Biochemist: The target is a lipocalin-like domain-containing protein from Flavobacterium: MKKLMYLFVALCLTTVASAQKLTEKDIQGTWKLASLEAGGMKIDVVAEKINLSPEQEAKMTPEMKQQMEAGMAQAMEMFKESYAYIDGKNLRQTMGPEEQKGTFVLANKDGKNIITLTKDDGTTEEITVSIVDKKLHLVQSGEGASADFTYTKQ

The starting design is an 80-residue minibinder: SKEDLKQLYQFLLDAFENGEIALAIGFNSMPKKFQEKMLRKIKEELEAEGVDPDEPVDEPPDYAVLFALFIAQFIRVIFS

The predicted pose of the binder on its target:
Amino acid sequence: MKKLMYLFVALCLTTVASAQKLTEKDIQGTWKLASLEAGGMKIDVVAEKINLSPEQEAKMTPEMKQQMEAGMAQAMEMFKESYAYIDGKNLRQTMGPEEQKGTFVLANKDGKNIITLTKDDGTTEEITVSIVDKKLHLVQSGEGASADFTYTKQ
Amino acid sequence: SKEDLKQLYQFLLDAFENGEIALAIGFNSMPKKFQEKMLRKIKEELEAEGVDPDEPVDEPPDYAVLFALFIAQFIRVIFS
Repeated sequence: MKKLMYLFVALCLTTVASAQKLTEKDIQGTWKLASLEAGGMKIDVVAEKINLSPEQEAKMTPEMKQQMEAGMAQAMEMFKESYAYIDGKNLRQTMGPEEQKGTFVLANKDGKNIITLTKDDGTTEEITVSIVDKKLHLVQSGEGASADFTYTKQ
Repeated sequence: SKEDLKQLYQFLLDAFENGEIALAIGFNSMPKKFQEKMLRKIKEELEAEGVDPDEPVDEPPDYAVLFALFIAQFIRVIFS
């Protein structure tokens, strides 16, 4: 029965997994940065390791690698001091001395949980939110670049 | 330092204009609009401090400092 097989395949395709629906309550708390992926870099705060892309690694001399290891250690101190604070409708993200904050509205749109953050200067940003294995994921985009922040609850 | 930030600016500008990766950092993997915003913000900071962004840097690069500054500037743009 070829028509029944195509119907089954079509049903499987239409059941593409959606992100878990979240409420404001689900995301409340103080969240500590566990990892960040952006610009071809993978920062693992728990392992205290920064991985560059293979392309970047191939272009480094041994002298550059040695100097950059010290820079990576310094950058890791900043990542260790990085949090997301969600309190009611307020979001504040910190990464060392850098900070973003504002008020948000959480909505589920086509199987994605999206925060619309209104920053202190009145501009807005859409942040894709999920909770997977008790970790909060915030995916932020700007100017076509994206950053995927993964947090653990404190 | 201001001189280190100037050196970062010149390396990133060279990477943006010529496609060469002098520091083996992920800058060239970023979208052009993000690269432009990052360059603009660094240039503005240098000019606000009275530093000519295009003045040559005579000292050899300190890649540890440049990498740490690059990360800080990247996060600043993400949060802006």

How does it sit on the target?

Structural biologist: Mostly through its fourth helix. Binder F67 lies against target I50, M68, G71 and M72, and binder I71 against target M41 and F79. Further along, binder I75, I78 and F79 rest on the target's strands, around M95, E98 and F149. From the third helix, binder F34 and K37 reach target E143 in a loop. All structures and outcomes here are computed, with no measurement behind them.

Biochemist: Call the best design so far the incumbent. Would Y63H with I78K in the binder be a gain or a loss for binding?

Structural biologist: A predicted loss. Binder Y63 rests on target Q67, which histidine only grazes. Binder I78 lies against target A147 and F149, whereas lysine meets Q140 and hydrogen-bonds to the backbone of G142 and A145. Those bonds may not repay the lost hydrophobic packing, but either mutation could be responsible.

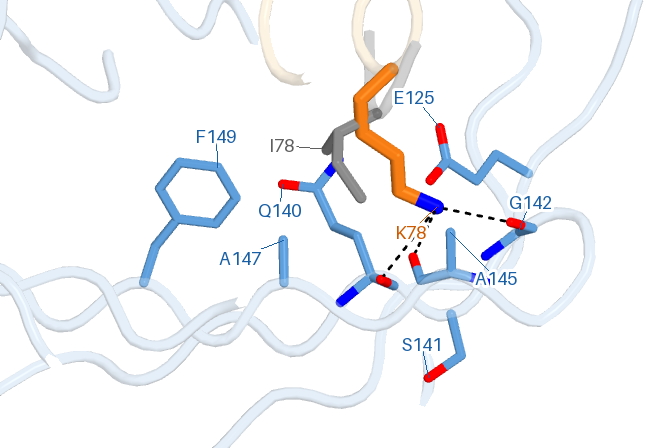
I78K near target Q140, G142, A145, A147 and F149, with the old side chain gray, the new one orange and target residues blue. Throughout, dashed lines are the polar contacts of just the one model drawn; only those that persist from model to model count as bonds in the text.

Biochemist: Does R76K make a worse binder than the incumbent?

Structural biologist: No, it is predicted to bind about the same. Both side chains lie against target E98, and lysine forms a salt bridge with it. Keeping the positive charge probably makes them near equivalents here. The starting design stays.

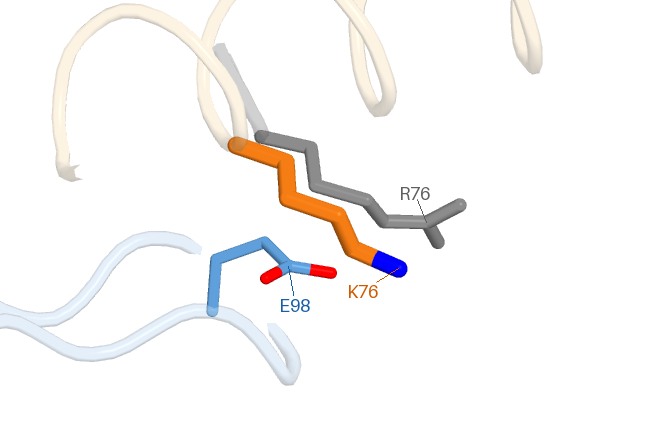
R76K beside target E98.

Biochemist: Is K33G an upgrade?

Structural biologist: No, more of a sidegrade in the predictions, and it is not kept. Binder K33, in the third helix, only brushes target E143, as does glycine. The lysine apparently contributes little despite the opposite charge nearby.

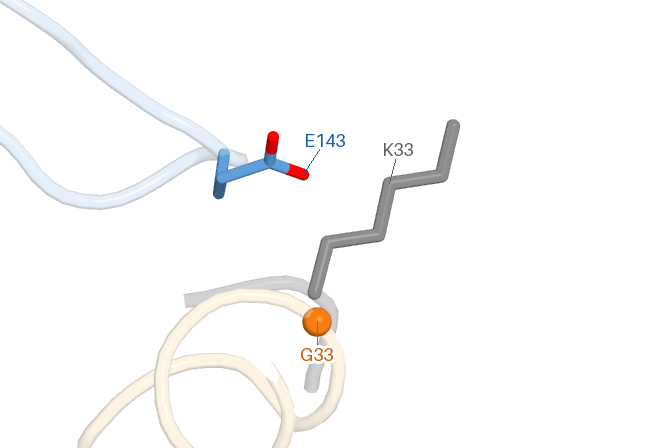
K33G near target E143.

Biochemist: What would you expect P61S with Y63A to do to binding strength?

Structural biologist: Probably nothing, by the predictions, so neither is retained. Binder loop position 61 has no lasting target contact either way. At 63, alanine still reaches target Q67, suggesting that the aromatic ring is dispensable in this design.

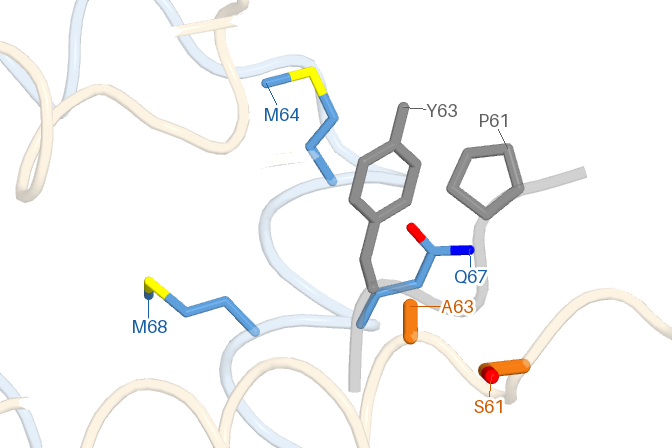
Y63A and P61S, with target M64, Q67 and M68.

Biochemist: Does I25Y compromise recognition of the target?

Structural biologist: No, predicted recognition improves. In the binder's second helix, I25 hardly reaches target Q56, while tyrosine settles against target M68. Aromatic rings pair well with methionine, which may explain the gain. Binder K37 also acquires a salt bridge to target E143. This mutant becomes the incumbent.

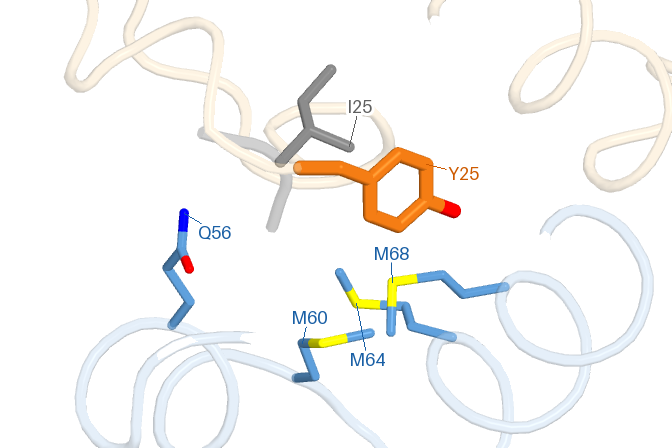
I25Y with target Q56, M60, M64 and M68.

Biochemist: Would G26L be a gain or a loss?

Structural biologist: Neither, as modelled. Binder G26 skims target G39 and Q56, whereas leucine leans on target M60. Binder A22 and Y25 gain contacts, but P31, Y63 and F67 lose some, so the changes may cancel. Glycine stays.

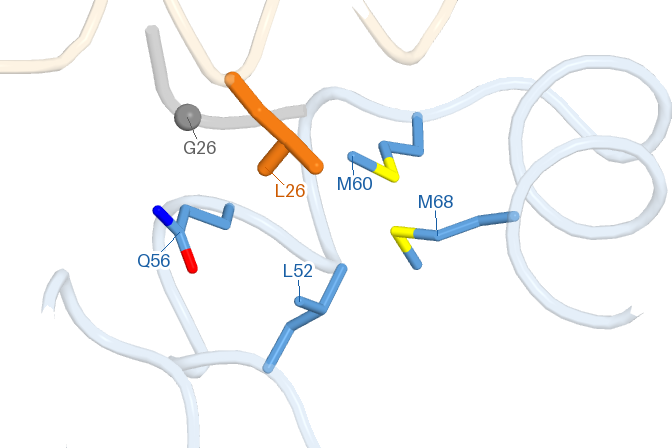
G26L near target L52, Q56, M60 and M68, with the old binder laid onto the new pose.

Biochemist: Is the binder worse after F79W?

Structural biologist: No, it is predicted to bind far better. At the end of the fourth helix, binder F79 lies across target Q93, E98, E99, Q100 and F149, its backbone hydrogen-bonded to target K119. Tryptophan keeps all that and adds target T94 and M95. Its larger ring system probably covers these strands more fully. Binder Y63 and A64 also pick up target M64 and M68, respectively. F79W joins I25Y in the incumbent.

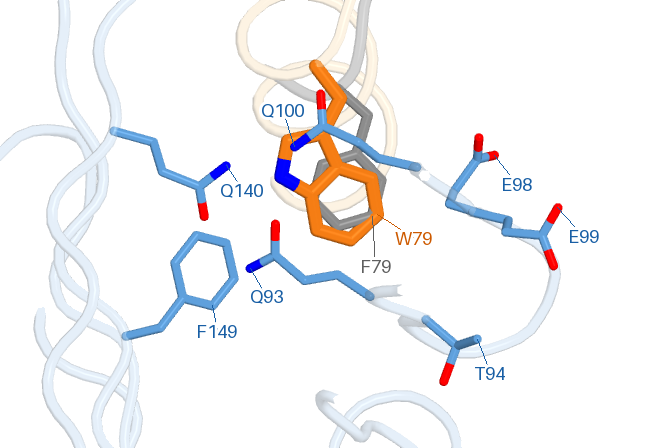
F79W with target Q93, T94, E98, Q100 and F149.

Biochemist: Is W79H an upgrade?

Structural biologist: No, a large predicted downgrade. Histidine keeps the backbone bond to target K119 and adds a hydrogen bond to target Q140, but of tryptophan's packing partners only Q100 remains. A small polar ring seems unable to replace broad aromatic coverage, so tryptophan stays.

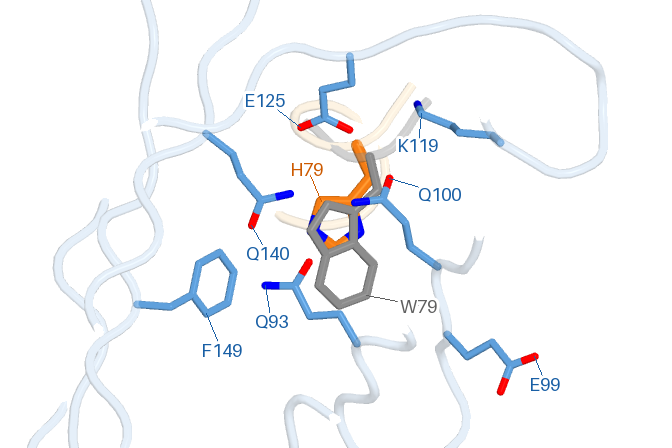
W79H with target Q100, K119, Q140 and F149.

Biochemist: What should I78L do to binding strength, if anything?

Structural biologist: Probably weaken it, according to the predictions. In the incumbent, I78 fits against target Q140, S141, A145, S146 and A147. Leucine keeps Q140 and S141 but trades the rest for F149, and binder F74 loses target A145 and S146. The two side chains are similarly large and greasy, so branching appears to matter. Isoleucine remains.

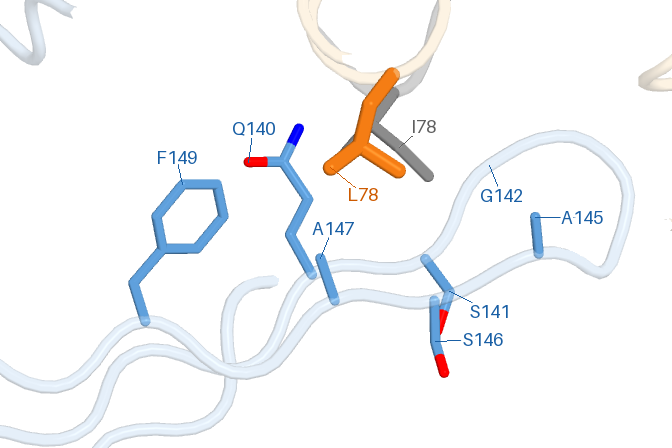
I78L among target Q140, S141, A145, A147 and F149.

Biochemist: Does Y25V compromise recognition?

Structural biologist: Yes, modelled recognition suffers. Binder Y25 now rests on target M41, with a backbone hydrogen bond to target Q56. Valine instead touches target Q56 and K59 without that bond, and binder Y63 and A64 lose contacts too. Tyrosine stays, having outdone both isoleucine and valine, perhaps through its longer reach.

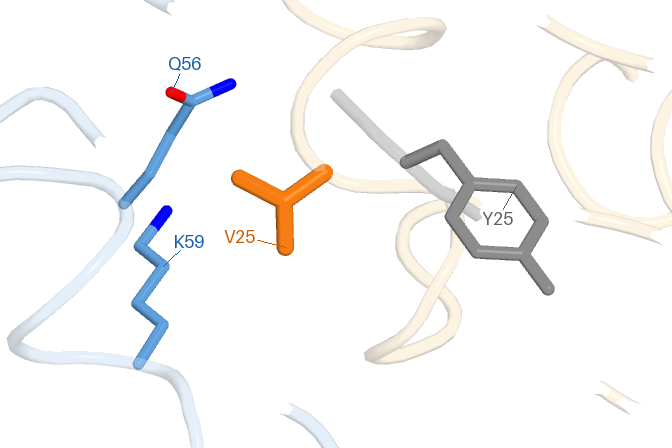
Y25V near target Q56 and K59, with the old binder superimposed on the new pose.

Biochemist: Would I71G be a gain or a loss?

Structural biologist: A computed loss, so it is dropped. Binder I71 nestles against target I43 and F79, while glycine makes no stable contact. Removing the side chain probably leaves a hydrophobic patch uncovered, and glycine may also loosen the fourth helix.

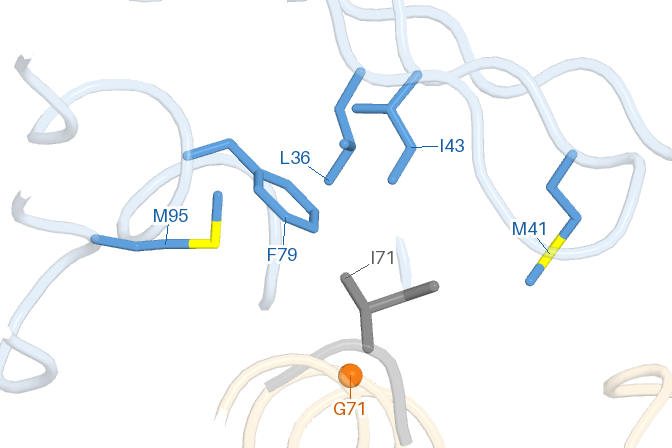
I71G with target L36, M41, I43, F79 and M95.

Biochemist: Does I78T leave the binder worse than the incumbent?

Structural biologist: Yes, it is predicted to bind far worse. Isoleucine's close fit along target Q140, S141 and A145 to A147 gives way to glancing contact with target E125, Q140 and A147. Binder Y25 also loses its backbone bond to target Q56. Threonine branches like isoleucine but is smaller and polar, so this site seems to need hydrophobic bulk as well as shape. I78 is kept.

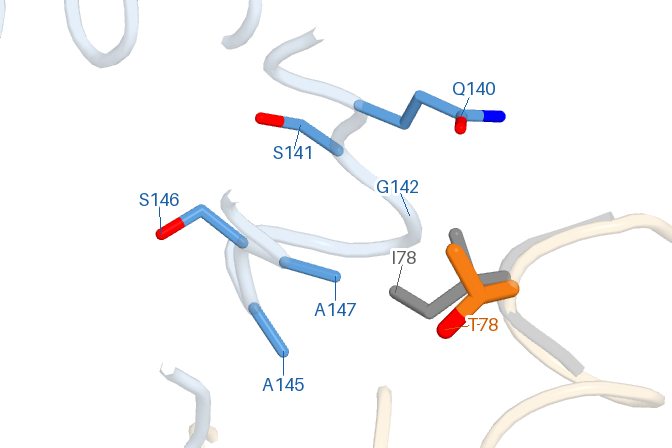
I78T with target Q140, S141, A145, S146 and A147.

Biochemist: Is S29K an upgrade?

Structural biologist: No, a predicted downgrade, and serine stays. Binder S29, in the second helix, only grazes target E55, and lysine finds no lasting partner despite that nearby acid. Binder F67 loses target I43 and F79, but the local contacts do not explain the result.

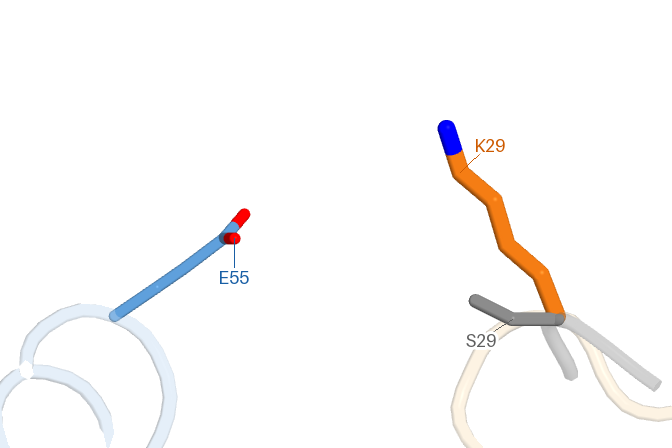
S29K near target E55.

Biochemist: What would you expect K33N to do to binding?

Structural biologist: Probably nothing, as computed. Asparagine hydrogen-bonds to target E143, which lysine scarcely reaches. That bond may merely replace ones made with water. As with glycine here, the incumbent is unchanged.

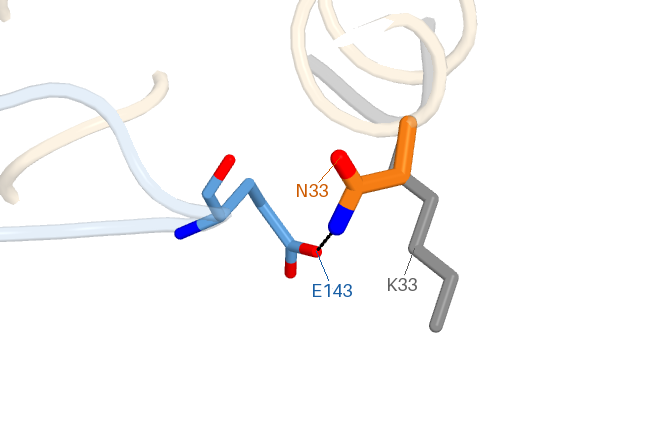
K33N beside target E143.

Biochemist: Does M30Q with R76K compromise recognition?

Structural biologist: No, recognition is predicted to improve, and both are carried forward. In a binder loop, M30 brushes target G39, and glutamine only adds a light touch on target A145. Binder R76 already has a salt bridge to target E98, which lysine keeps while also packing against it. Elsewhere, binder L23 gains a backbone hydrogen bond to target Q56, and binder F67 trades target I43 and F79 for L52. R76K alone is neutral in the starting design, but the background differs here, so neither mutation can take sole credit.

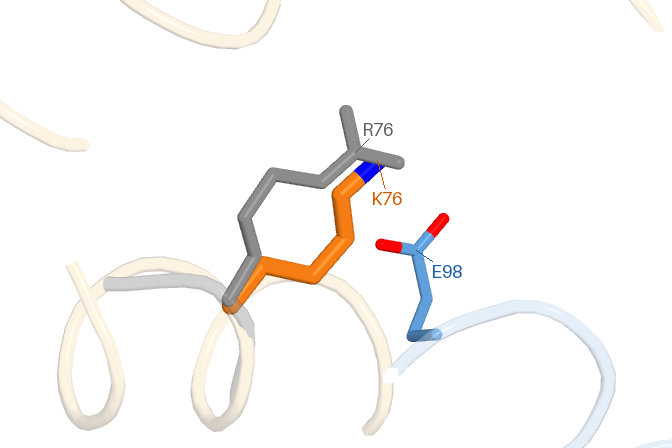
R76K with target E98.

Biochemist: Would A22G with G26L be a gain or a loss?

Structural biologist: A predicted loss, so neither is kept. Binder A22, in a loop, rests on target K59, while glycine only skims target M60 and M64. At binder position 26, faint contact with target G39 becomes packing against M41. Binder L23 loses its backbone bond to target Q56. G26L alone is neutral in an earlier design, which casts suspicion on a floppier loop from A22G without proving it.

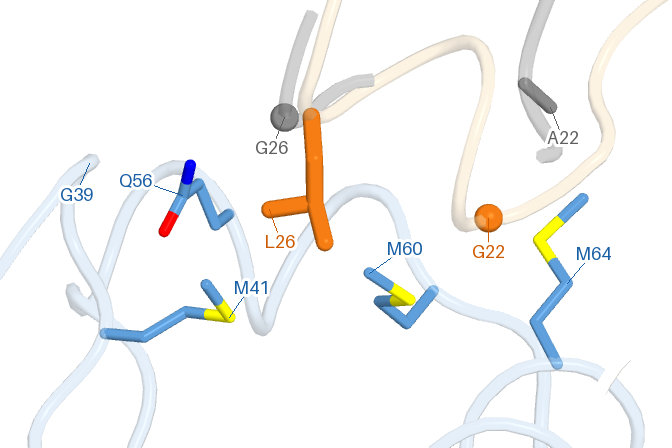
A22G and G26L near target G39, M41, Q56, M60 and M64, with the old binder laid onto the new pose.

Biochemist: Which design is best overall?

Structural biologist: The one carrying I25Y, M30Q, R76K and F79W. Its interface is confidently modelled, and it is predicted to bind far better than the start. Its sequence is: SKEDLKQLYQFLLDAFENGEIALAYGFNSQPKKFQEKMLRKIKEELEAEGVDPDEPVDEPPDYAVLFALFIAQFIKVIWS

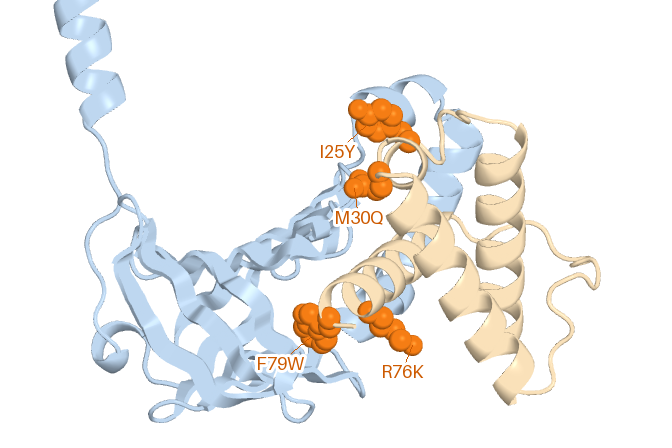
The whole final complex, with the target pale blue, the binder pale orange and side chains that differ from the start as orange spheres.

Biochemist: What does this target want from a binder?

Structural biologist: The predictions favor a helix with a broad hydrophobic face, formed here by binder F67, I71, F74, I75, I78 and W79. The clearest preferences are tryptophan at binder position 79, spread across the target strands around Q93, M95 and F149, and isoleucine at 78, beside target Q140 and A145. Binder position 71 does better with a hydrophobic side chain toward target I43 and F79, and 25 with tyrosine, though its partners shift between designs. Lysine at binder position 76 pairs with target E98 and is favored together with glutamine at 30.

On the binder, the predictions argue against histidine at 79, leucine or threonine at 78, glycine at 71, valine at 25 and lysine at 29, while position 33 tolerates both substitutions. Above all, they favor keeping close nonpolar packing over trading it for a new hydrogen bond.